# Substitutions in a nanobody against a DnaJ-domain protein

The target was a DnaJ-domain-containing protein from Gloeophyllaceae.

Target sequence: MAMTFYDLLGIPKSATQDEVRLGFKKKALRTHPDKLSPDATPAERKAGETKFRNLHEAFETLSDPAKRRAYDLRLEAAARFLRTGREREFDATYAAAERLKKSAENLNAALEKMNKAKDELNMTVDNMLKSLREANPEWEARRQEALRRRESYSTQTS

Starting nanobody, numbered sequentially along the chain: QVQLVESGGGSVQAGGSLRLSCAASGYTSGIIVMGWFRQAPGKEREGVAALTTDYGTAYYADSVKGRFTVSLDNAKNTVYLQMNSLKPEDTALYYCAAFVSVPGGGVRINGVDYWGQGTQVTVSA

The predicted pose of the binder on its target:
């Protein structure tokens, strides 16, 4: 299994900031490049430098509260990736979102159908009124006379 | 938008090895986890391996621990799955997947945000 920064420092994930510092101190004292034997081979020196660098990176990340929070969130997300692999929780969430999307589409279609029916009704009423006006020419004449009188009155008062 | 493209699938005899690759392109800066799912015929899709995009901490399904290794090349935005000691039970369509950070910075990881098209792995007895 891959080691976490907590594993590298020998501390629990619940460690306080003081415990993070102490864990780093303990590990660093044993792995600092200055602690290598004068007889160390080039390979041994490189390994020691790499180990110390990894400890320092773990410390820099865990000792900064914002970096630590981001690190922990990524660990949790990766662990959840595998749990989502059972597909049950992921599929349920996705299916719920698709059902909501489908319901919204159905509602919009129903609203459009209702608006179309309203327009057809209005057109039917307009056509009926037009037919009544054509069958009763005196109604239109009286209406036009009334409109002319209103327009003439408004012009005198302006 | 992120696109994921898998490659490296194929046929191999039991005990053999394959290496899958998945290249991510597009807007990749929000990806926090990359990994692999698989789906065998007649079975539900299952997670195989996942790794964090910051420091590469890897997690594995119990069925593949010790045989599979996931890794990431950040310079190429490419995740790999090295599959060793393959068994007929590993036969499946393998998908690359990526999780993106949730807006608002919460811990709510609600699923896989991007999927590859899948690459077939077939292991003969």
């Amino acid at each position: 299994m891959a080691m976490t920064f907590y594993d590298l420092l020998g501390i629990p994930k619940s460690a306080t900031q003081d415990e993070v510092r102490l864990g780093f101190k303990k590990k660093a004292l044993r792995t600092h490049p200055d602690k290598l034997s004068p007889d160390a081979t080039p390979a041994e020196r490189k390994a020691g430098e790499t180990k110390f660098r990894n400890l320092h990176e773990a410390f820099e990340t865990l000792s900064d509260p914002a970096k630590r929070r981001a690190y922990d969130l990524r660990l949790e997300a990766a662990a959840r990736f595998l749990r989502t692999g059972r597909e049950r929780e992921f599929d349920a969430t996705y299916a719920a979102a698709e059902r909501l999307k489908k319901s919204a589409e159905n509602l919009n279609a129903a609203l459009e159908k209702m608006n179309k029916a309203k327009d057809e009704l209005n057109m039917t009423v307009d056509n009926m009124l037009k037919s009544l006006r054509e069958a009763n020419p005196e109604w239109e004449a009286r209406r036009q006379e009334a409109l002319r009188r209103r327009e003439s009155y408004s012009t005198q008062t302006s | 938008q992120v696109q994921l493209v898998e490659s490296g699938g194929g046929s191999v005899q039991a005990g053999g090895s394959l290496r899958l690759s998945c290249a991510a392109s597009g807007y990749t800066s929000g990806i926090i986890v990359m990994g692999w799912f698989r789906q065998a015929p007649g079975k539900e899709r299952e997670g195989v391996a996942a790794l964090t995009t910051d420091y590469g901490t890897a997690y594995y399904a119990d069925s593949v621990k010790g045989r599979f290794t996931v890794s990431l090349d950040n310079a190429k935005n490419t995740v790999y799955l090295q599959m060793n000691s393959l068994k007929p039970e590993d036969t499946a369509l393998y998908y690359c997947a990526a999780f993106v950070s949730v807006p608002g910075g919460g811990v709510r990881i609600n699923g896989v945000d991007y999927w590859g098209q899948g690459t077939q792995v077939t292991v003969s007895a």

All structures and effects on binding described here were predicted by computer, and none was measured in a laboratory.

## Ile109→Met

Ile109, in the nanobody's CDR3 loop, lay against target Ala77. The methionine mutant scored level with the starting design, which remained the template, the design on which further substitutions were made. Met109 reached target Tyr94 instead, apparently trading one hydrophobic contact for another of similar value.

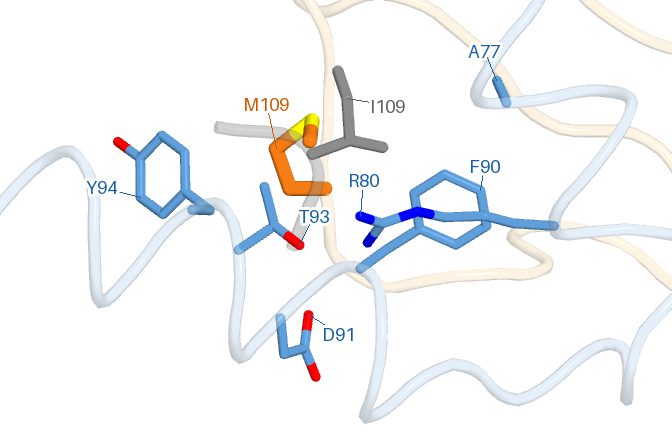
Ile109→Met, with the old side chain gray, the new one orange, and target residues, including Ala77 and Tyr94, blue. Only one of the repeated predictions is pictured each time, with dashes for its possible hydrogen bonds; only those that persist from model to model count as bonds in the text.

## Thr53→Phe + Tyr59→Trp

In CDR2, Thr53 grazed target Arg74, while Tyr59 covered a helical patch of target Leu75, Ala78, Ala79 and Leu82. The predicted effect was strongly negative. The mutant could not be placed reliably on the target. The larger rings may have been hard to accommodate, but their effects could not be separated.

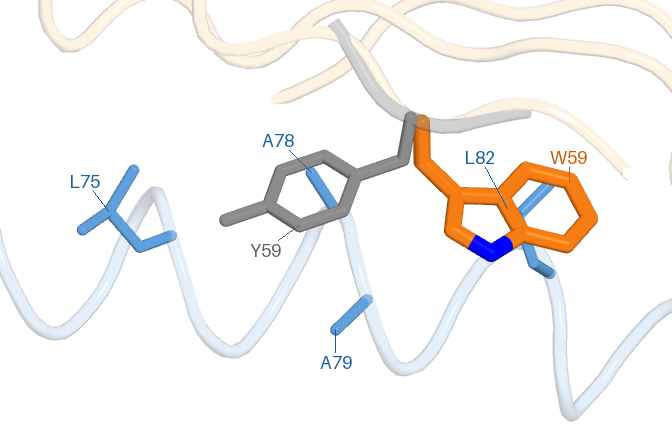
Tyr59→Trp, overlaid on the template's pose, with target Leu75, Ala78, Ala79 and Leu82.

## Asp54→Gly + Tyr59→Val

Asp54 of CDR2 formed a salt bridge with target Arg74, and Tyr59 covered the hydrophobic patch around target Ala78. This mutant scored far below the template, and its binding mode was uncertain. Removing the carboxylate, shortening side chain 59, or both could have been responsible.

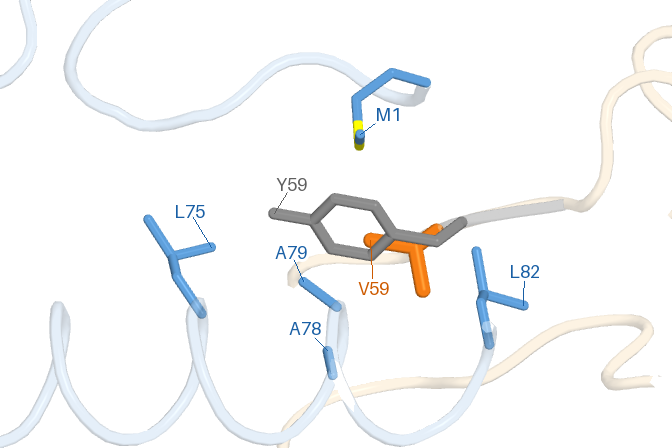
Tyr59→Val with target Met1, Leu75, Ala78, Ala79 and Leu82.

## Tyr59→Leu + Asn110→Arg

Tyr59 spanned the target helix from Leu75 to Leu82, whereas Asn110 of CDR3 only brushed target Phe90. The pair was predicted to strengthen binding and entered the template.

Leu59 kept to target Ala78 and Ala79, and Arg110 lay against target Tyr94. Nanobody Val112 gained contacts with target Phe81 and Thr84. A compact aliphatic group may have suited the two alanines, or the long arginine may have helped seat CDR3.

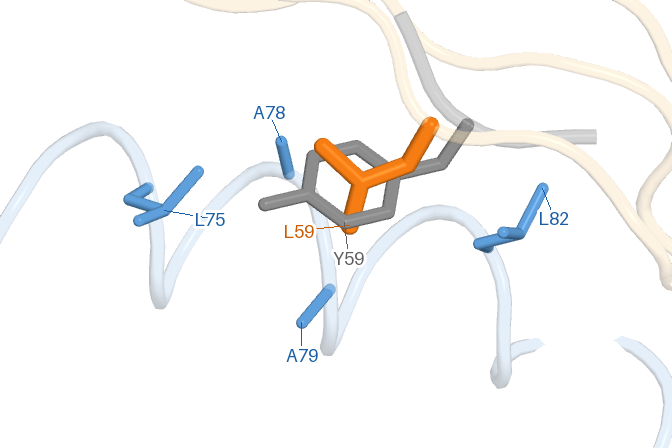
Tyr59→Leu with target Leu75, Ala78, Ala79 and Leu82.

## Ala58→Ser

Ala58 of CDR2 made marginal contact with Ala2, near the target's N-terminus. The predicted effect was neutral, and alanine stayed. Serine made the same faint contact, so its hydroxyl seemed to add nothing.

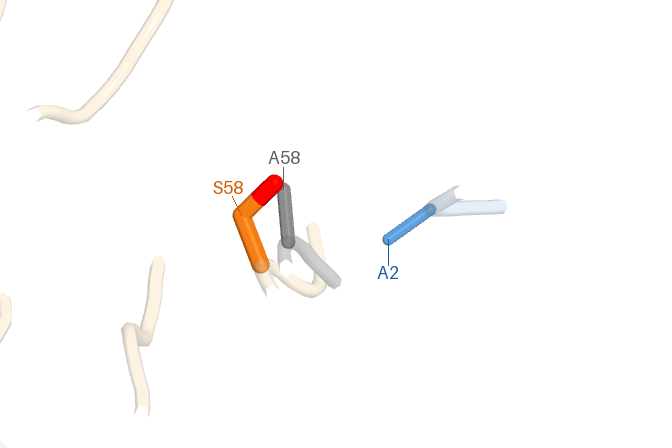
Ala58→Ser beside target Ala2.

## Val33→Tyr + Arg108→Lys

Val33 of CDR1 sat against target Ala77, Ala78 and Phe81, and Arg108 of CDR3 skimmed target Arg80. The substitutions were predicted to weaken binding greatly, and no dependable complex emerged. Tyrosine was plausibly too large so close to the helix, although the lysine could also have contributed.

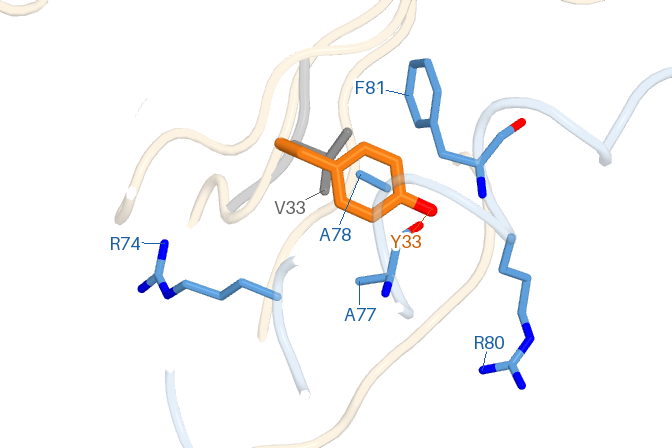
Val33→Tyr, overlaid on the template's pose, with target Ala77, Ala78 and Phe81.

## Thr57→Ser

Thr57 of CDR2 touched target Thr4 and hydrogen-bonded to target Tyr71. The serine mutant scored above the template and replaced it. Ser57 kept the hydrogen bond and also settled against Tyr71, while nanobody Ile109 gained a contact with target Thr93. Losing the methyl group probably let the hydroxyl-bearing side chain fit more closely beside the tyrosine.

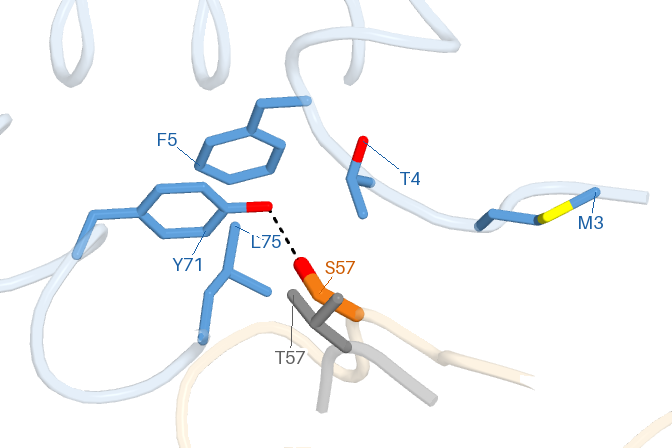
Thr57→Ser with target Met3, Thr4 and Tyr71.

## Ser57→Asn + Ala58→Arg

Ser57 bonded to target Tyr71, and Ala58 now shared a backbone hydrogen bond with target Met3. The mutant scored far below the template.

The nanobody shifted on the target. Asn57 bonded to both Tyr71 and the Met3 backbone, but Arg58 lost the backbone pairing, and the salt bridge from nanobody Glu44 to target Arg88 disappeared. The larger side chains may have displaced the nanobody at a cost that the new hydrogen bond could not repay.

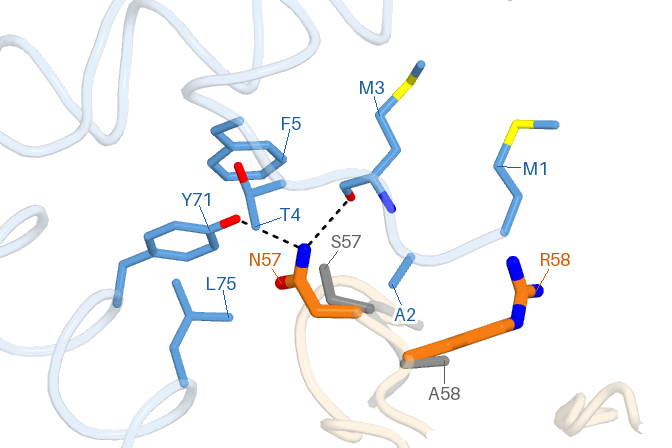
Ser57→Asn + Ala58→Arg, with the template overlaid on the new pose, near target Ala2, Met3 and Tyr71.

## Arg110→Thr

In the current template, Arg110 formed a salt bridge with target Asp91. Predicted binding was essentially unchanged, and arginine was retained. Thr110 merely grazed target Arg80, so the salt bridge appeared dispensable. This hinted, without proving it, that Leu59 had mattered more in the earlier gain.

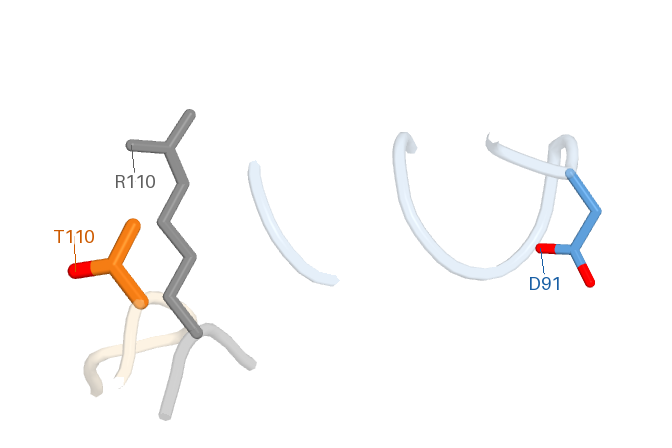
Arg110→Thr beside target Asp91.

## Val33→Ile + Leu59→Tyr

Val33 contacted target Ala77, Ala78 and Phe81, and Leu59 rested on target Ala78 and Ala79. The predicted effect was strongly negative, with no trustworthy placement of the nanobody. The starting design had accommodated Tyr59, so any crowding from its return presumably depended on the substitutions made around it.

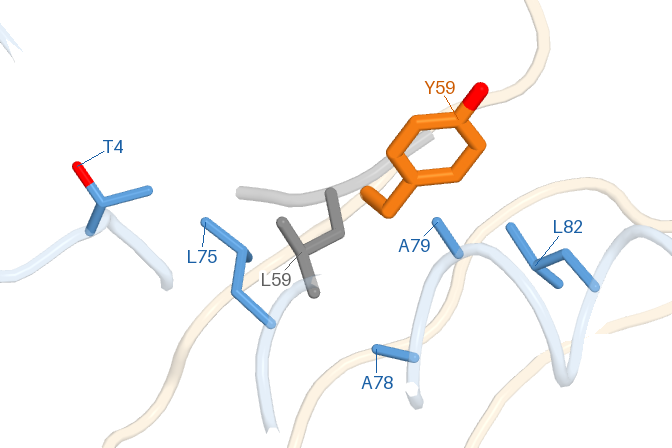
Leu59→Tyr with target Leu75, Ala78, Ala79 and Leu82.

## Ala58→Leu + Arg108→Lys

Ala58 paired with the backbone of target Met3, and Arg108 lay just within reach of target Arg80. These substitutions were predicted to weaken binding sharply.

Leu58 kept the backbone bond and leaned against Met3, while Lys108 found no consistent partner. Nanobody Ala50 lost target Ala78, and framework Phe37 exchanged target Thr84 for Leu82. Bulk at position 58 may have disturbed the central fit, but Lys108 had now appeared in two large losses and was also suspect.

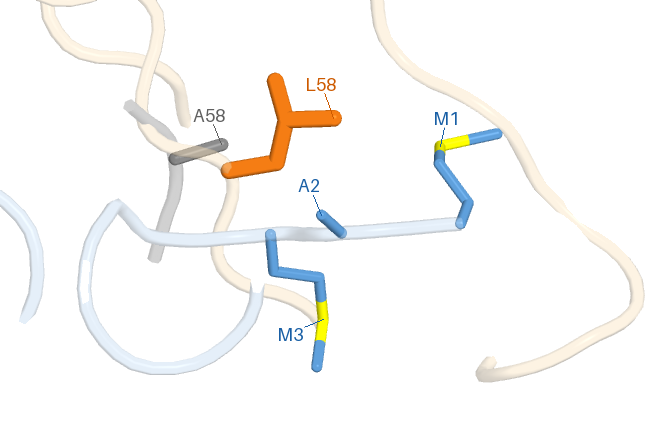
Ala58→Leu with target Met1, Ala2 and Met3.

## Val33→Ile

Val33, lying against target Ala77, Ala78 and Phe81, was now changed alone. The mutant scored about the same as the template and was not adopted. Isoleucine touched the same residues, although some CDR3 contacts lapsed. Its tolerance here implicated Tyr59, alone or in combination, in the loss seen with Val33→Ile + Leu59→Tyr.

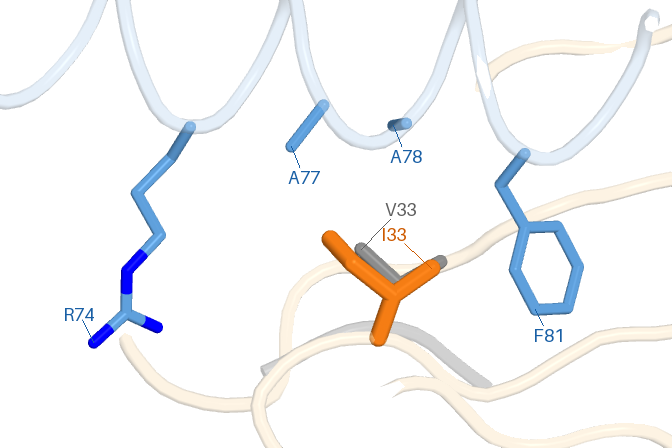
Val33→Ile with target Arg74, Ala77, Ala78 and Phe81.

## Gly111→Val

The backbone of Gly111, in CDR3, hydrogen-bonded to target Thr84. The predicted effect was neutral, leaving the template unchanged. Val111 lost that bond and only brushed target Arg80 and Ala97. Nanobody Arg108 gained a salt bridge to target Glu76 but also approached the like charge of Arg80, so gains and losses may have cancelled.

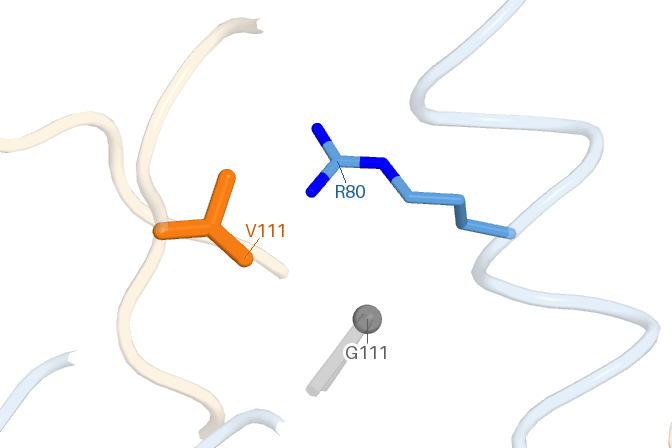
Gly111→Val, with the template overlaid on the new pose, beside target Arg80.

## Asp54→Gly + Gly111→Ser

Asp54 lay against target Arg74, and Gly111 bonded to target Thr84. The mutant scored far below the template and had no well-defined position on the target. Because position 111 had tolerated valine and both Gly54 mutants fared badly, loss of the aspartate was the likelier cause, though it was not isolated.

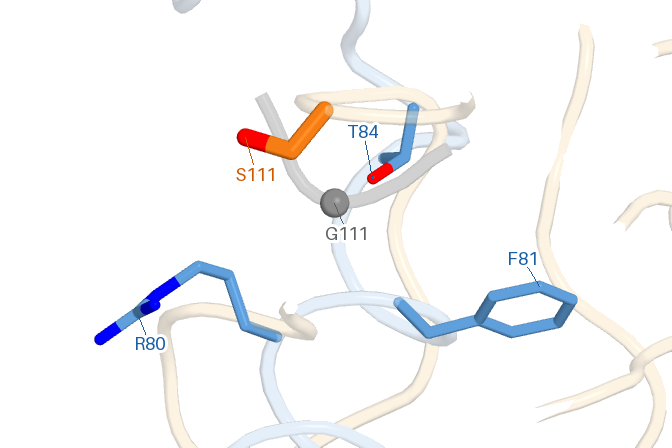
Gly111→Ser, overlaid on the template's pose, with target Arg80, Phe81 and Thr84.

## Phe99→Leu

Phe99 of CDR3 touched target Ala77 and Phe81. Predicted binding hardly changed, and the template was kept. Leu99 held on to Phe81 but no longer reached Ala77, suggesting that an aliphatic side chain could stand in for the aromatic ring.

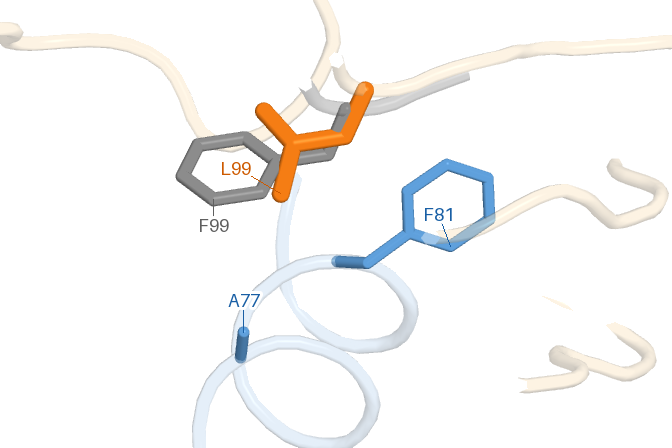
Phe99→Leu with target Ala77 and Phe81.

## Gly56→Asp + Ser57→Ala

Gly56 of CDR2 had no stable target contact, whereas Ser57 both touched and hydrogen-bonded to target Tyr71. The predicted effect was strongly negative. Ala57 still met the tyrosine but lacked the bond, and Asp56 scarcely reached target Met3. The missing hydroxyl, the new charge or the loss of glycine's flexibility could each have been costly.

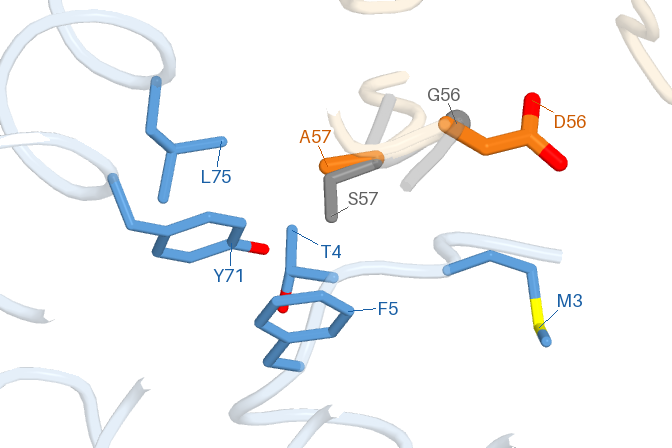
Gly56→Asp + Ser57→Ala with target Met3, Thr4 and Tyr71.

## Val33→Ile + Phe99→Met

Val33 and Phe99 both contacted target Ala77 and Phe81, with the valine also touching Ala78. Together the substitutions were predicted to strengthen binding, and the mutant became the template.

Ile33 extended its reach to target Arg74, and Met99 retained both Ala77 and Phe81. Nanobody Tyr55 also met Arg74, and Ser57 gained a hydrogen bond to the backbone of target Met3. Since Ile33 alone had been neutral, the gain seemed to require methionine, whose flexible chain may have fitted beside isoleucine more easily than a rigid ring.

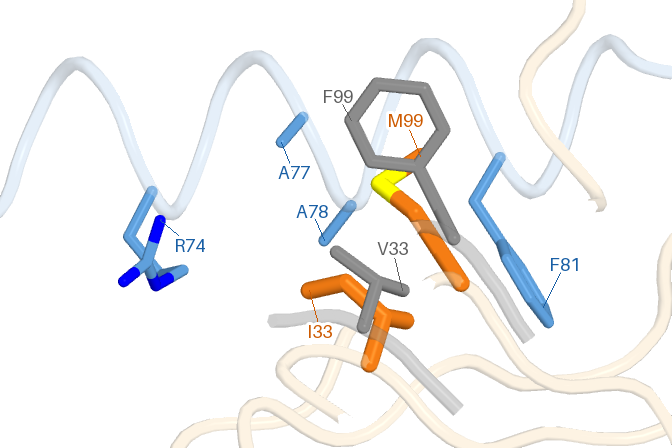
Val33→Ile + Phe99→Met with target Arg74, Ala77, Ala78 and Phe81.

## Ala97→Leu + Gly111→Leu

Nanobody Ala97 sat against target Phe81, and Gly111 now lightly touched target Arg80, Phe81 and Thr84. The mutant scored far below the template.

Leu97 still met Phe81, but the nanobody moved, leaving Leu111 grazing target Leu100. Ile33 and Tyr55 lost target Arg74, and Ser57 lost its bond to target Met3. Added bulk at either site probably pushed the nanobody out of position.

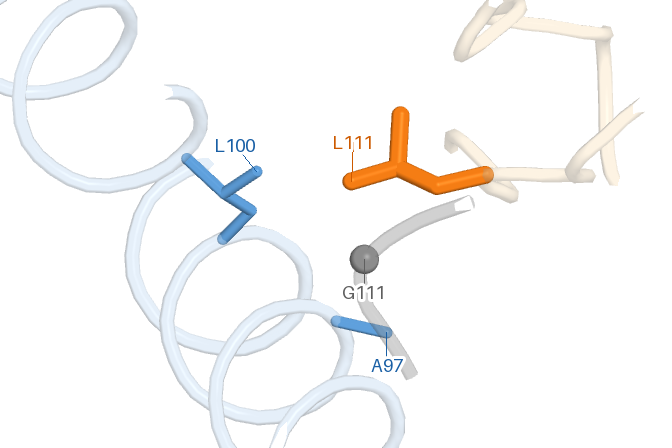
Gly111→Leu, with the template overlaid on the new pose, near target Ala97 and Leu100.

## The final design

The best design was the template established by Val33→Ile + Phe99→Met, which also carried Thr57→Ser, Tyr59→Leu and Asn110→Arg. It scored far above the starting nanobody, and its interface was predicted with confidence.

Final sequence: QVQLVESGGGSVQAGGSLRLSCAASGYTSGIIIMGWFRQAPGKEREGVAALTTDYGSALYADSVKGRFTVSLDNAKNTVYLQMNSLKPEDTALYYCAAMVSVPGGGVRIRGVDYWGQGTQVTVSA

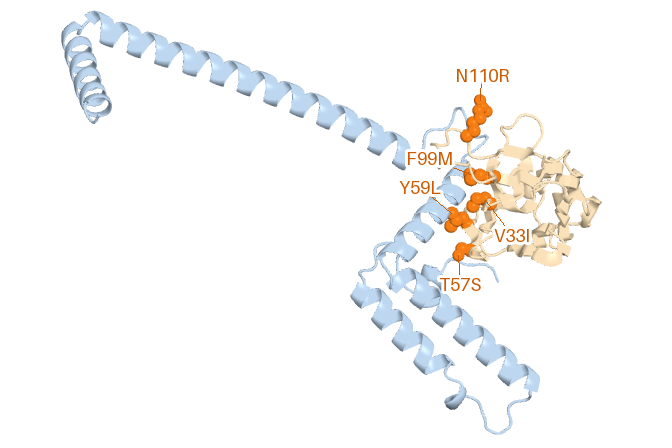
The final complex, with the target pale blue, the nanobody pale orange and the substituted side chains as orange spheres.

## What the predictions favored

The predictions favored a close hydrophobic fit around target Ala77, Ala78, Ala79, Phe81 and Leu82. Nanobody Ile33, Phe37, Ala50, Ala97, Met99 and Val112 surrounded Phe81, while Leu59 covered Ala78 and Ala79. Medium-sized, nonaromatic side chains at positions 33, 59 and 99 made the best combination tried.

Polar contacts flanked this core. The favored nanobody had an acidic Asp54 facing target Arg74, an aromatic Tyr55 against target Phe5, Tyr71 and Arg74, and a small hydroxyl-bearing Ser57 bonded to target Tyr71 and Met3. Framework Glu46 paired with target Arg86. Nanobody positions 109 to 111 were more forgiving, each accepting a single substitution with little predicted effect.

The predictions disfavored mutants with large aromatics introduced at nanobody position 33, 53 or 59, with bulky residues at 58 or 97, or lacking Asp54, Gly56, the hydroxyl at 57 or Arg108. Every large loss came from paired substitutions, so these cautions applied more firmly to the combinations than to any one residue.